Q: What is the target, and where does the binder sit on it?

A: It is PatD, a heterocyst frequency control protein from Oscillatoriales. The binder, a nanobody, is modelled against a largely helical surface where hydrophobic side chains lie between charged ones. All structures and outcomes here are predictions, with no affinity measurements behind them.

Q: The target sequence is: MLTKEFHKAIAQFRQSLEKLQKTMVSDQSDVNQMTEAFGEVQTVFESRIMQLCDSDSQLQLQSYITETHKQMRLLGLDLRFLKASRHSATTRERLASMRDRISILIGYSTVVLDKTID

The starting nanobody is: EVQLVESGGGLVQPGGSLTLSCAASGFISEFVMIAWYRQAPGKKRELVAGISISGTTLYMDSVKGRFTISRDNAKNSVYLQMNSLRAEDTAVYYCARGPFVKGRFLPPLHWGQGTLVTVSS

Predicted starting complex, target first:
């Protein structure tokens, strides 16, 4: 069962992920724009998504939160390594990894949002 | 409440056919796949077949040519046509919903309650 509050939180999180995704469309990545967009994603994750764990978690939301938390941690590591990167090949590999994780996060959020709100 | 309701399970003789159906509301995004999993006694739950909103399908090797997955957009339903059934197909069949990302079916978030298929003389 997905309350209106949970639906809003997950929709806001997906929107922030879509904003981050847009900063990564070209190989001319602006690391400052990416970092700012990731900061918004992380803030929504911590303040809205992680709060879903503090109540009586629905069995279905537990899988979402677990998978999302895992991907968020790995995405944060990707950004950290990207910022330390000194070679164009390494930078491209990190960007590809980050794009893949963002797609996964959007996918999980979309699957949950496609339910009827109760 | 997950809106995945399976039906169509039952007892059938080897070589017979069954059609499983899954009423799957919310099957509206390119990121969503509906899939059938099965679990035989003492075995791990395994992916049988999946279908995305775009019509991309996948099948486990042992069911290719015997099983066909399809969808009916008007009824928000996904079907598994099972032909040439064998004793090894005996299992509880689950409808599942999860992300379909770049051609991959990721771990499902939502599961139905299951429908039993028994293939026996």
């Amino acid at each position: 069962m997905l309350t209106k509050e949970f639906h809003k939180a997950i929709a806001q999180f997906r929107q922030s992920l879509e904003k981050l995704q847009k900063t990564m469309v070209s190989d001319q990545s602006d690391v400052n724009q990416m970092t700012e967009a990731f900061g918004e994603v992380q803030t929504v994750f911590e303040s809205r998504i992680m709060q879903l764990c503090d109540s009586d978690s629905q069995l279905q939301l537990q899988s979402y939160i677990t998978e999302t938390h895992k991907q968020m941690r790995l995405l944060g590591l990707d950004l950290r390594f990207l910022k330390a990167s000194r070679h164009s090949a390494t930078t491209r590999e990190r960007l590809a990894s980050m794009r893949d994780r963002i797609s996964i996060l959007i996918g999980y959020s979309t699957v949950v949002l496609d339910k009827t709100i109760d | 409440e997950v809106q995945l309701v399976e039906s169509g399970g039952g007892l059938v003789q080897p070589g017979g056919s069954l059609t499983l159906s899954c009423a799957a509301s919310g099957f509206i995004s390119e990121f969503v796949m509906i899939a059938w999993y099965r679990q035989a006694p003492g075995k791990k739950r395994e992916l049988v077949a999946g279908i995305s909103i775009s019509g991309t399908t996948l099948y486990m090797d042992s069911v290719k040519g015997r099983f066909t997955i399809s969808r009916d957009n008007a009824k928000n339903s996904v079907y598994l046509q099972m032909n040439s059934l064998r004793a090894e197909d005996t299992a509880v069949y689950y409808c599942a919903r999860g992300p379909f990302v770049k051609g991959r079916f990721l771990p499902p978030l939502h599961w139905g309650q299951g429908t039993l298929v028994t293939v026996s003389s």

With each chain numbered sequentially, not by an antibody scheme, how do the two meet?

A: Mostly through CDR3. Binder P99, L106 and L109 together cover target I104, G107, Y108 and V111, while binder R104 forms a salt bridge with target D100. From CDR1, F31 and V32 rest on target T110 and V111, respectively.

Q: What does the mutation I28L in CDR1 do?

A: Predicted binding is about the same. Binder I28 only grazes target D114, and leucine makes no lasting contact, so reshaping this side chain seems to matter little. The start remains the working design.

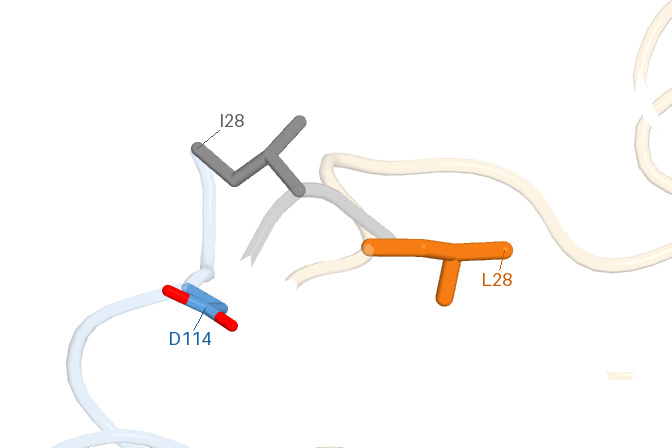
I28L beside target D114, with the old side chain gray, the new one orange and the target's residues blue. In every panel, a dashed line is a polar contact in that particular model; the text follows the consensus of the predictions, so the two can differ.

Q: What about L106S, P107L and L109I together in CDR3?

A: This mutant scores far below the working design and is set aside. Originally, L106 lies against target I104 and Y108, the P107 backbone hydrogen-bonds to that tyrosine, and L109 touches target S63, Y108 and V111. The mutant has no reliable pose. A small polar serine may cover too little surface, or losing proline may loosen the loop.

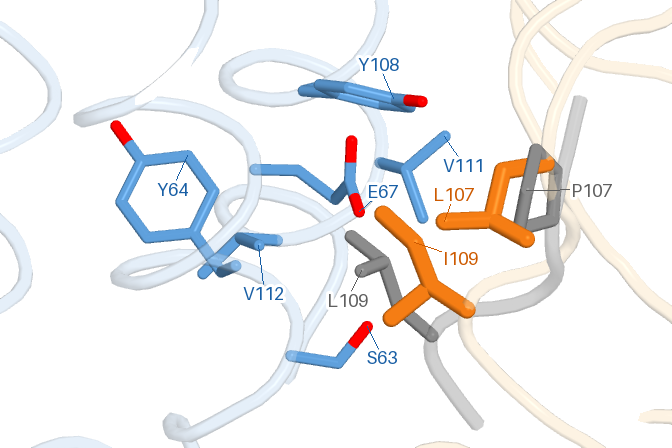
L109I and P107L with target S63, Y64, E67, Y108, V111 and V112.

Q: And S29T in CDR1 with G98H in CDR3?

A: The pair is predicted to impair binding severely. Binder S29 skims target T110 and D114, and binder G98 skims target V111; where their replacements would lie is uncertain. Histidine may not fit where glycine does, but its effect cannot be separated from the threonine's. Neither is kept.

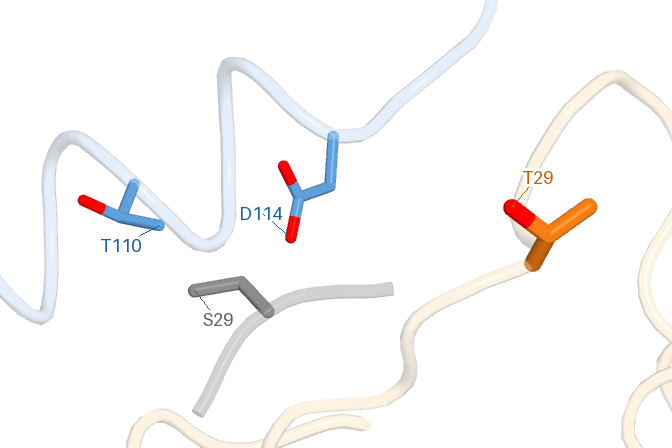
S29T near target T110 and D114, with the mutant laid onto the earlier design's pose.

Q: How does F31Y in CDR1 fare with L109I in CDR3?

A: Predicted binding is stronger, and this becomes the working design. Binder Y31 keeps the phenylalanine's contact with target T110 and adds G107. Binder I109 stays on target Y108 and V111, exchanging S63 for Q60, Y64 and V112. Either could be improving the fit. Since isoleucine is accommodated here, the earlier triple mutant probably suffers from L106S, P107L or both.

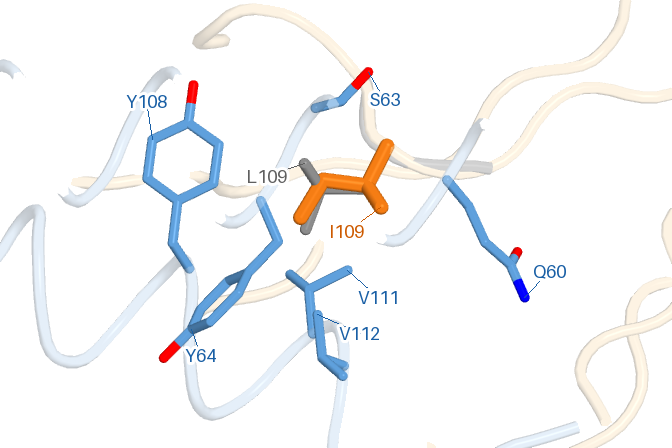
L109I among target Q60, S63, Y64, Y108, V111 and V112.

Q: What happens with G26H and F27D in CDR1, plus P108Q in CDR3?

A: The modelled interface deteriorates sharply, so all three are dropped. Binder G26 and P108 only brush target D114 and S63, respectively, and binder F27 has no persistent target contact. The mutant cannot be placed reliably. These sparse contacts do not explain the loss, though altered loop shapes might.

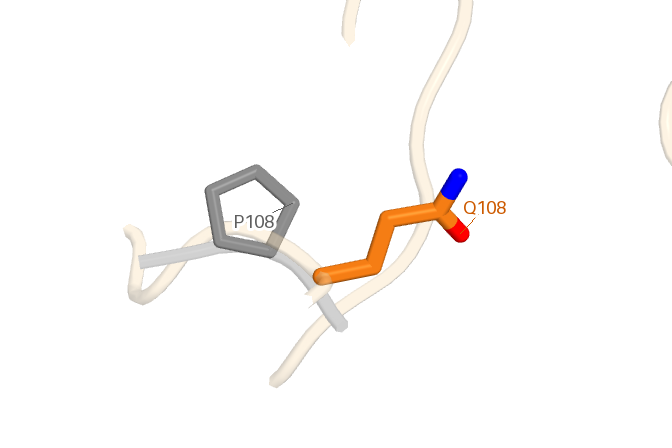
P108Q, with the mutant laid onto the earlier design's pose and no target residue close enough to draw.

Q: What does R97W in CDR3 do?

A: It is predicted to destabilize the complex greatly, and arginine stays. In the working design, R97 hydrogen-bonds to the backbone of target V111 and forms a salt bridge with target D114. Tryptophan yields no dependable pose, plausibly because its bulky, neutral ring cannot pair with the aspartate's charge.

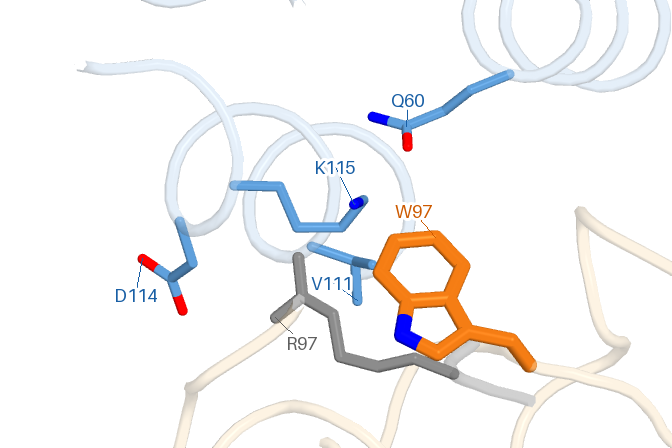
R97W with target Q60, V111, D114 and K115.

Q: And R97H combined with F27K in CDR1?

A: Predicted binding is far weaker, so neither carries forward. The mutant's placement is unresolved, but histidine is shorter than arginine and mostly uncharged, so it probably cannot sustain the bridge to target D114. Binder F27 has no regular target partner, yet replacing it could also contribute.

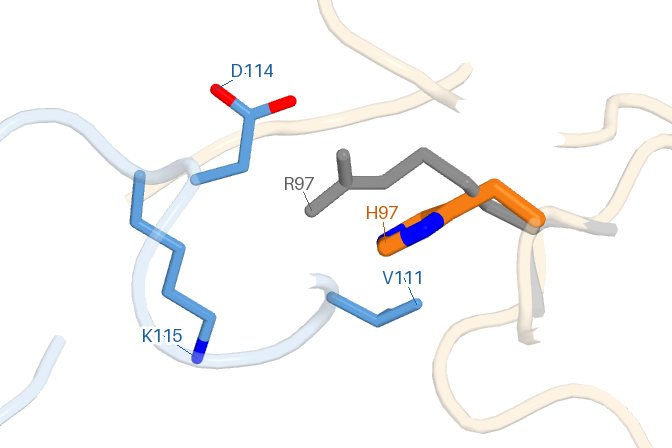
R97H near target V111, D114 and K115, with the mutant laid onto the earlier design's pose.

Q: How about V101W in CDR3?

A: It scores below the working design, which keeps valine. Binder V101 sits against target S103 and I104. Tryptophan hydrogen-bonds to the backbone and side chain of target S103 and spreads over I106, G107 and T110, but leaves I104. That hydrophobic contact may be worth more than the additions: touching more residues need not mean fitting better.

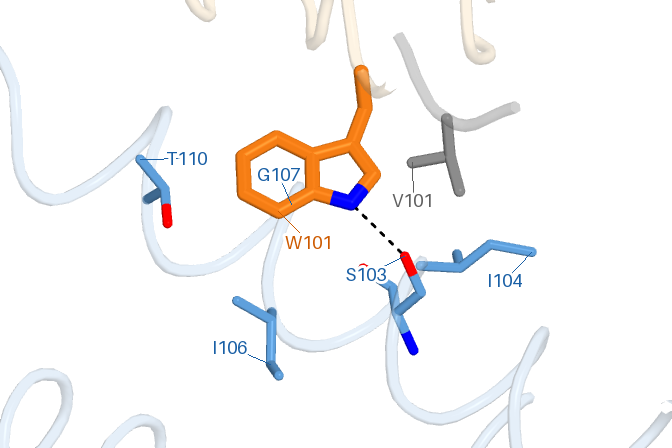
V101W with target S103, I104, I106, G107 and T110.

Q: What comes of G26I and F27I in CDR1 with P108L in CDR3?

A: They are predicted to impair binding heavily and are discarded. The original residues make little or no target contact, and the mutant has no trustworthy pose. Both polar and hydrophobic replacements fare badly at this trio, suggesting that at least one original residue supports the binder's own shape.

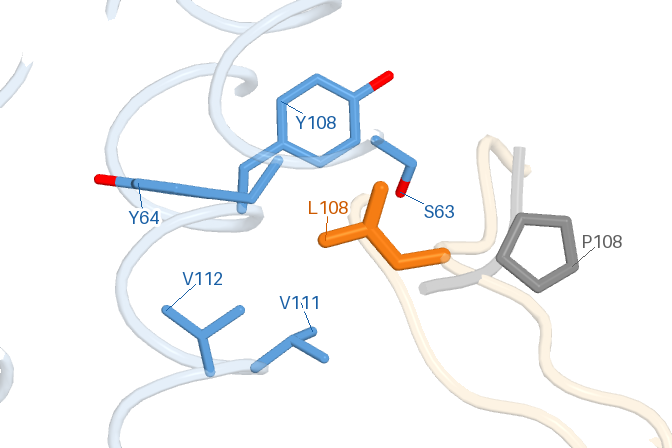
P108L with target S63, Y64, Y108, V111 and V112.

Q: What about I28D in CDR1 with H110Q in CDR3?

A: The modelled interface deteriorates badly, leaving the working design as it is. Binder I28 lies at the edge of target D114, while binder H110 leans on target Q60 and V111. The new contacts are uncertain. Aspartate might repel target D114, or glutamine might lose the packing that the histidine ring provides.

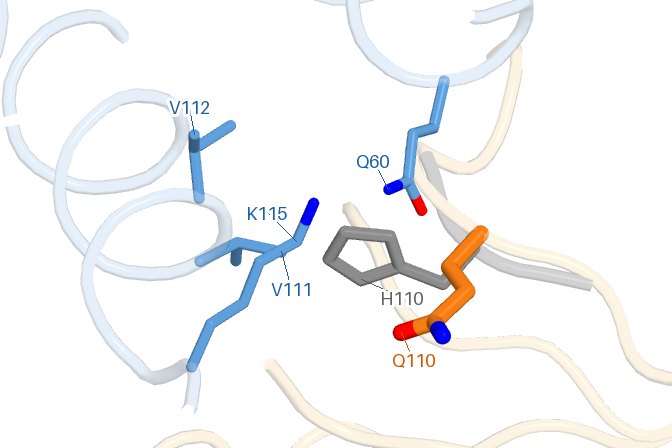
H110Q near target Q60, V111, V112 and K115, with the mutant laid onto the earlier design's pose.

Q: How does P107F in CDR3 compare?

A: It scores far below the working design, so proline stays. Binder P107 rests against target E67, and its backbone hydrogen-bonds to target Y108. No convincing pose emerges with phenylalanine. Proline's ring may hold the backbone in position for that bond, which would also fit the mutant containing P107L.

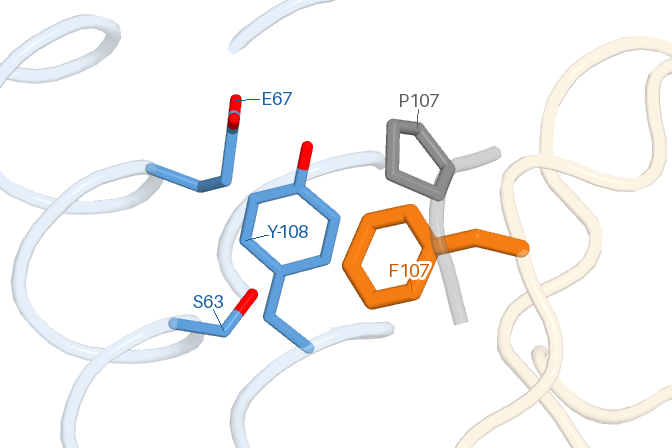
P107F with target S63, E67 and Y108.

Q: And K102H in CDR3?

A: Predicted binding is essentially unchanged. Binder K102 makes only glancing contact with target R99, D100 and S103, whereas histidine hydrogen-bonds to D100. A surface hydrogen bond competes with water, which may be why it adds so little. The working design retains lysine.

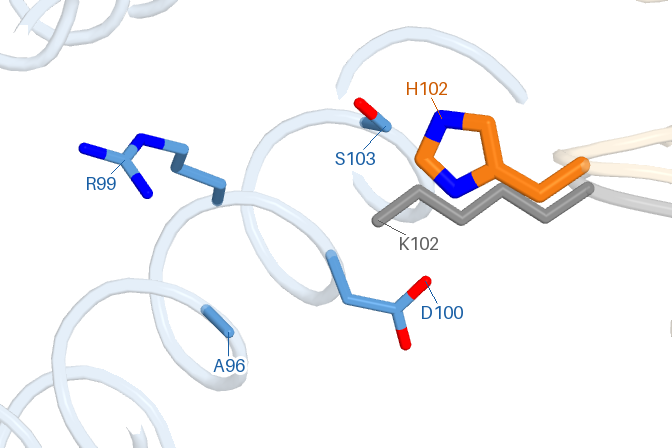
K102H with target A96, R99, D100 and S103.

Q: What is the effect of V32L in CDR1?

A: It is predicted to destabilize the complex severely and is not kept. Binder V32 sits against target V111, and with leucine the nanobody finds no clear placement. Both side chains are hydrophobic, so the likely problem is shape: leucine reaches farther and branches differently.

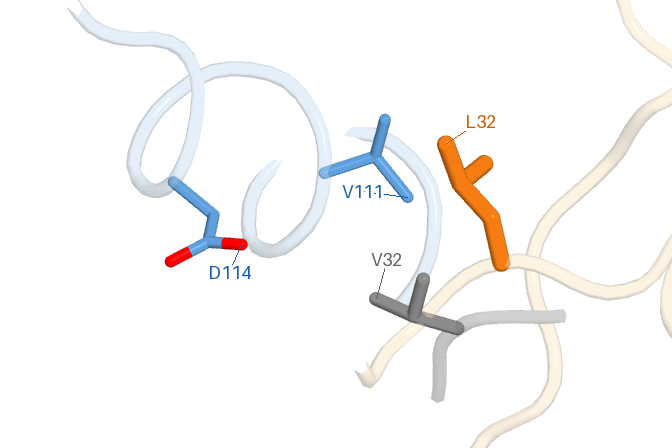
V32L with target V111 and D114.

Q: What does L106Y in CDR3 do?

A: The modelled interface improves, making this the working design. Leucine touches target I104 and Y108, while tyrosine keeps only I104. Elsewhere, binder Y31 trades target T110 for S103, binder V32 gains target T110, and binder P99 trades target V111 for I104. Binder R104 loses its salt bridge to target D100. The benefit may come from this wider resettling, since the tyrosine's own contacts do not explain it.

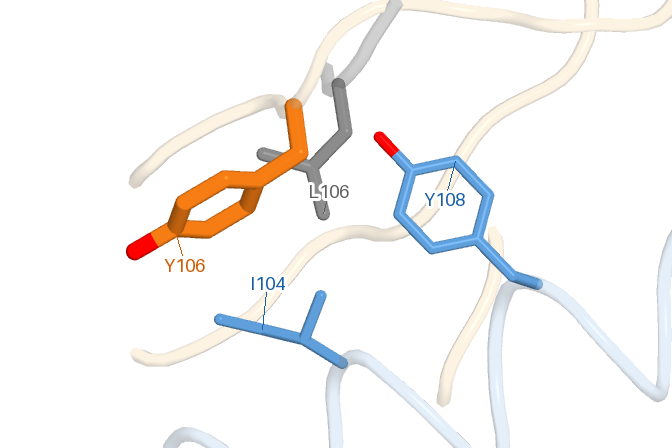
L106Y with target I104 and Y108.

Q: How about Y31R in CDR1?

A: Predicted binding is much weaker, so tyrosine remains. Binder Y31 lies on target S103 and I106, whereas arginine lies on T110. Binder P99 shifts from target I104 back to V111, binder V32 loses target T110, and binder R97 stops packing against target V111. A flexible, charged chain apparently cannot support the arrangement that the aromatic ring does.

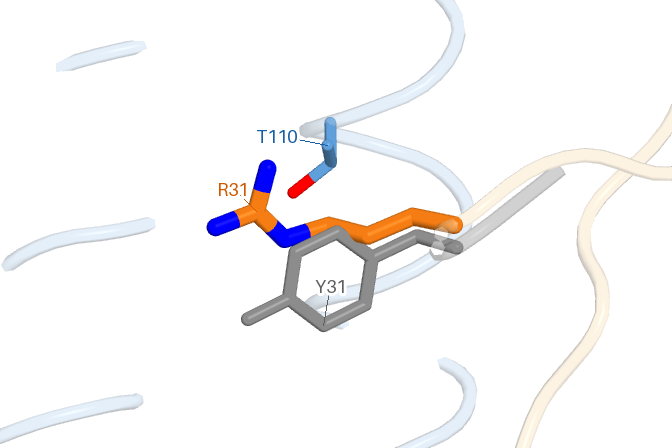
Y31R near target T110, with the old binder laid onto the new pose.

Q: And M33G in CDR1 with R97K and K102R in CDR3?

A: Together they are predicted to improve binding greatly, and all enter the working design. Binder K97 keeps the packing on target V111 and the salt bridge to D114, without arginine's backbone hydrogen bond. Binder K102 by now forms a salt bridge with target D100; arginine preserves it and also packs against that residue. Neither methionine nor glycine at binder position 33 steadily contacts the target, so any effect there is probably indirect. Binder E1 loses contact with target M1. No single mutation can be given the credit.

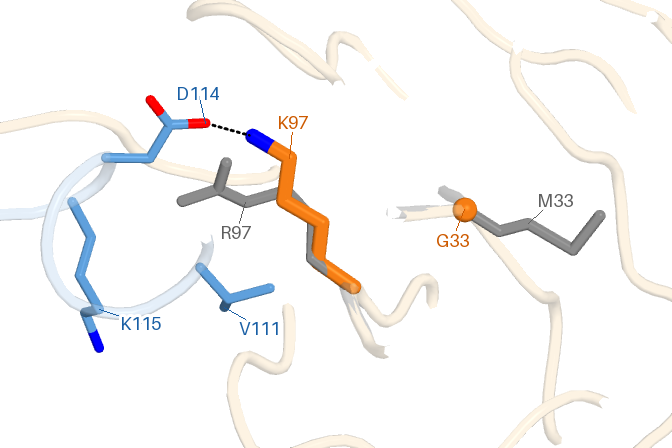
R97K and M33G with target V111, D114 and K115.

Q: Which design comes out best overall?

A: That one, carrying F31Y, M33G, R97K, K102R, L106Y and L109I. It scores far above the start, and its interface is predicted with confidence. Its sequence is: EVQLVESGGGLVQPGGSLTLSCAASGFISEYVGIAWYRQAPGKKRELVAGISISGTTLYMDSVKGRFTISRDNAKNSVYLQMNSLRAEDTAVYYCAKGPFVRGRFYPPIHWGQGTLVTVSS

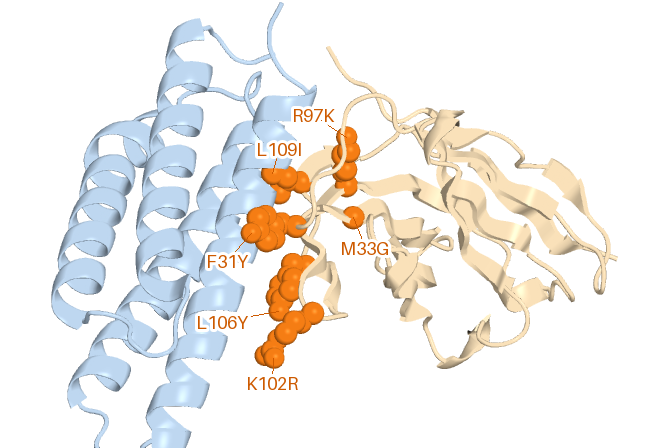
The whole final complex, with the target pale blue, the binder pale orange and the side chains that differ from the start as orange spheres.

Q: What does this target want from a binder?

A: The predictions favor close packing along the target helix bearing I104, G107, Y108 and V111, with a positive charge at either end of that patch. Binder K97 pairs with target D114, and binder R102 with target D100.

Between them, they favor an aromatic ring at binder position 31, where the final tyrosine also hydrogen-bonds to target Q21, and tyrosine at binder position 106 against target I104. Compact valines suit binder positions 32 and 101. Binder P99, I109 and H110 complete the packing, and P107 supplies a backbone hydrogen bond to target Y108. The support for binder G33, K97, R102 and I109 comes only from combined mutations.

In the binder, the predictions argue against enlarging either valine, putting a ring at 97 or arginine at 31, and replacing P107. They also suggest caution with loop residues such as G26, F27, G98 and P108, which may shape the binding surface while hardly meeting the target themselves.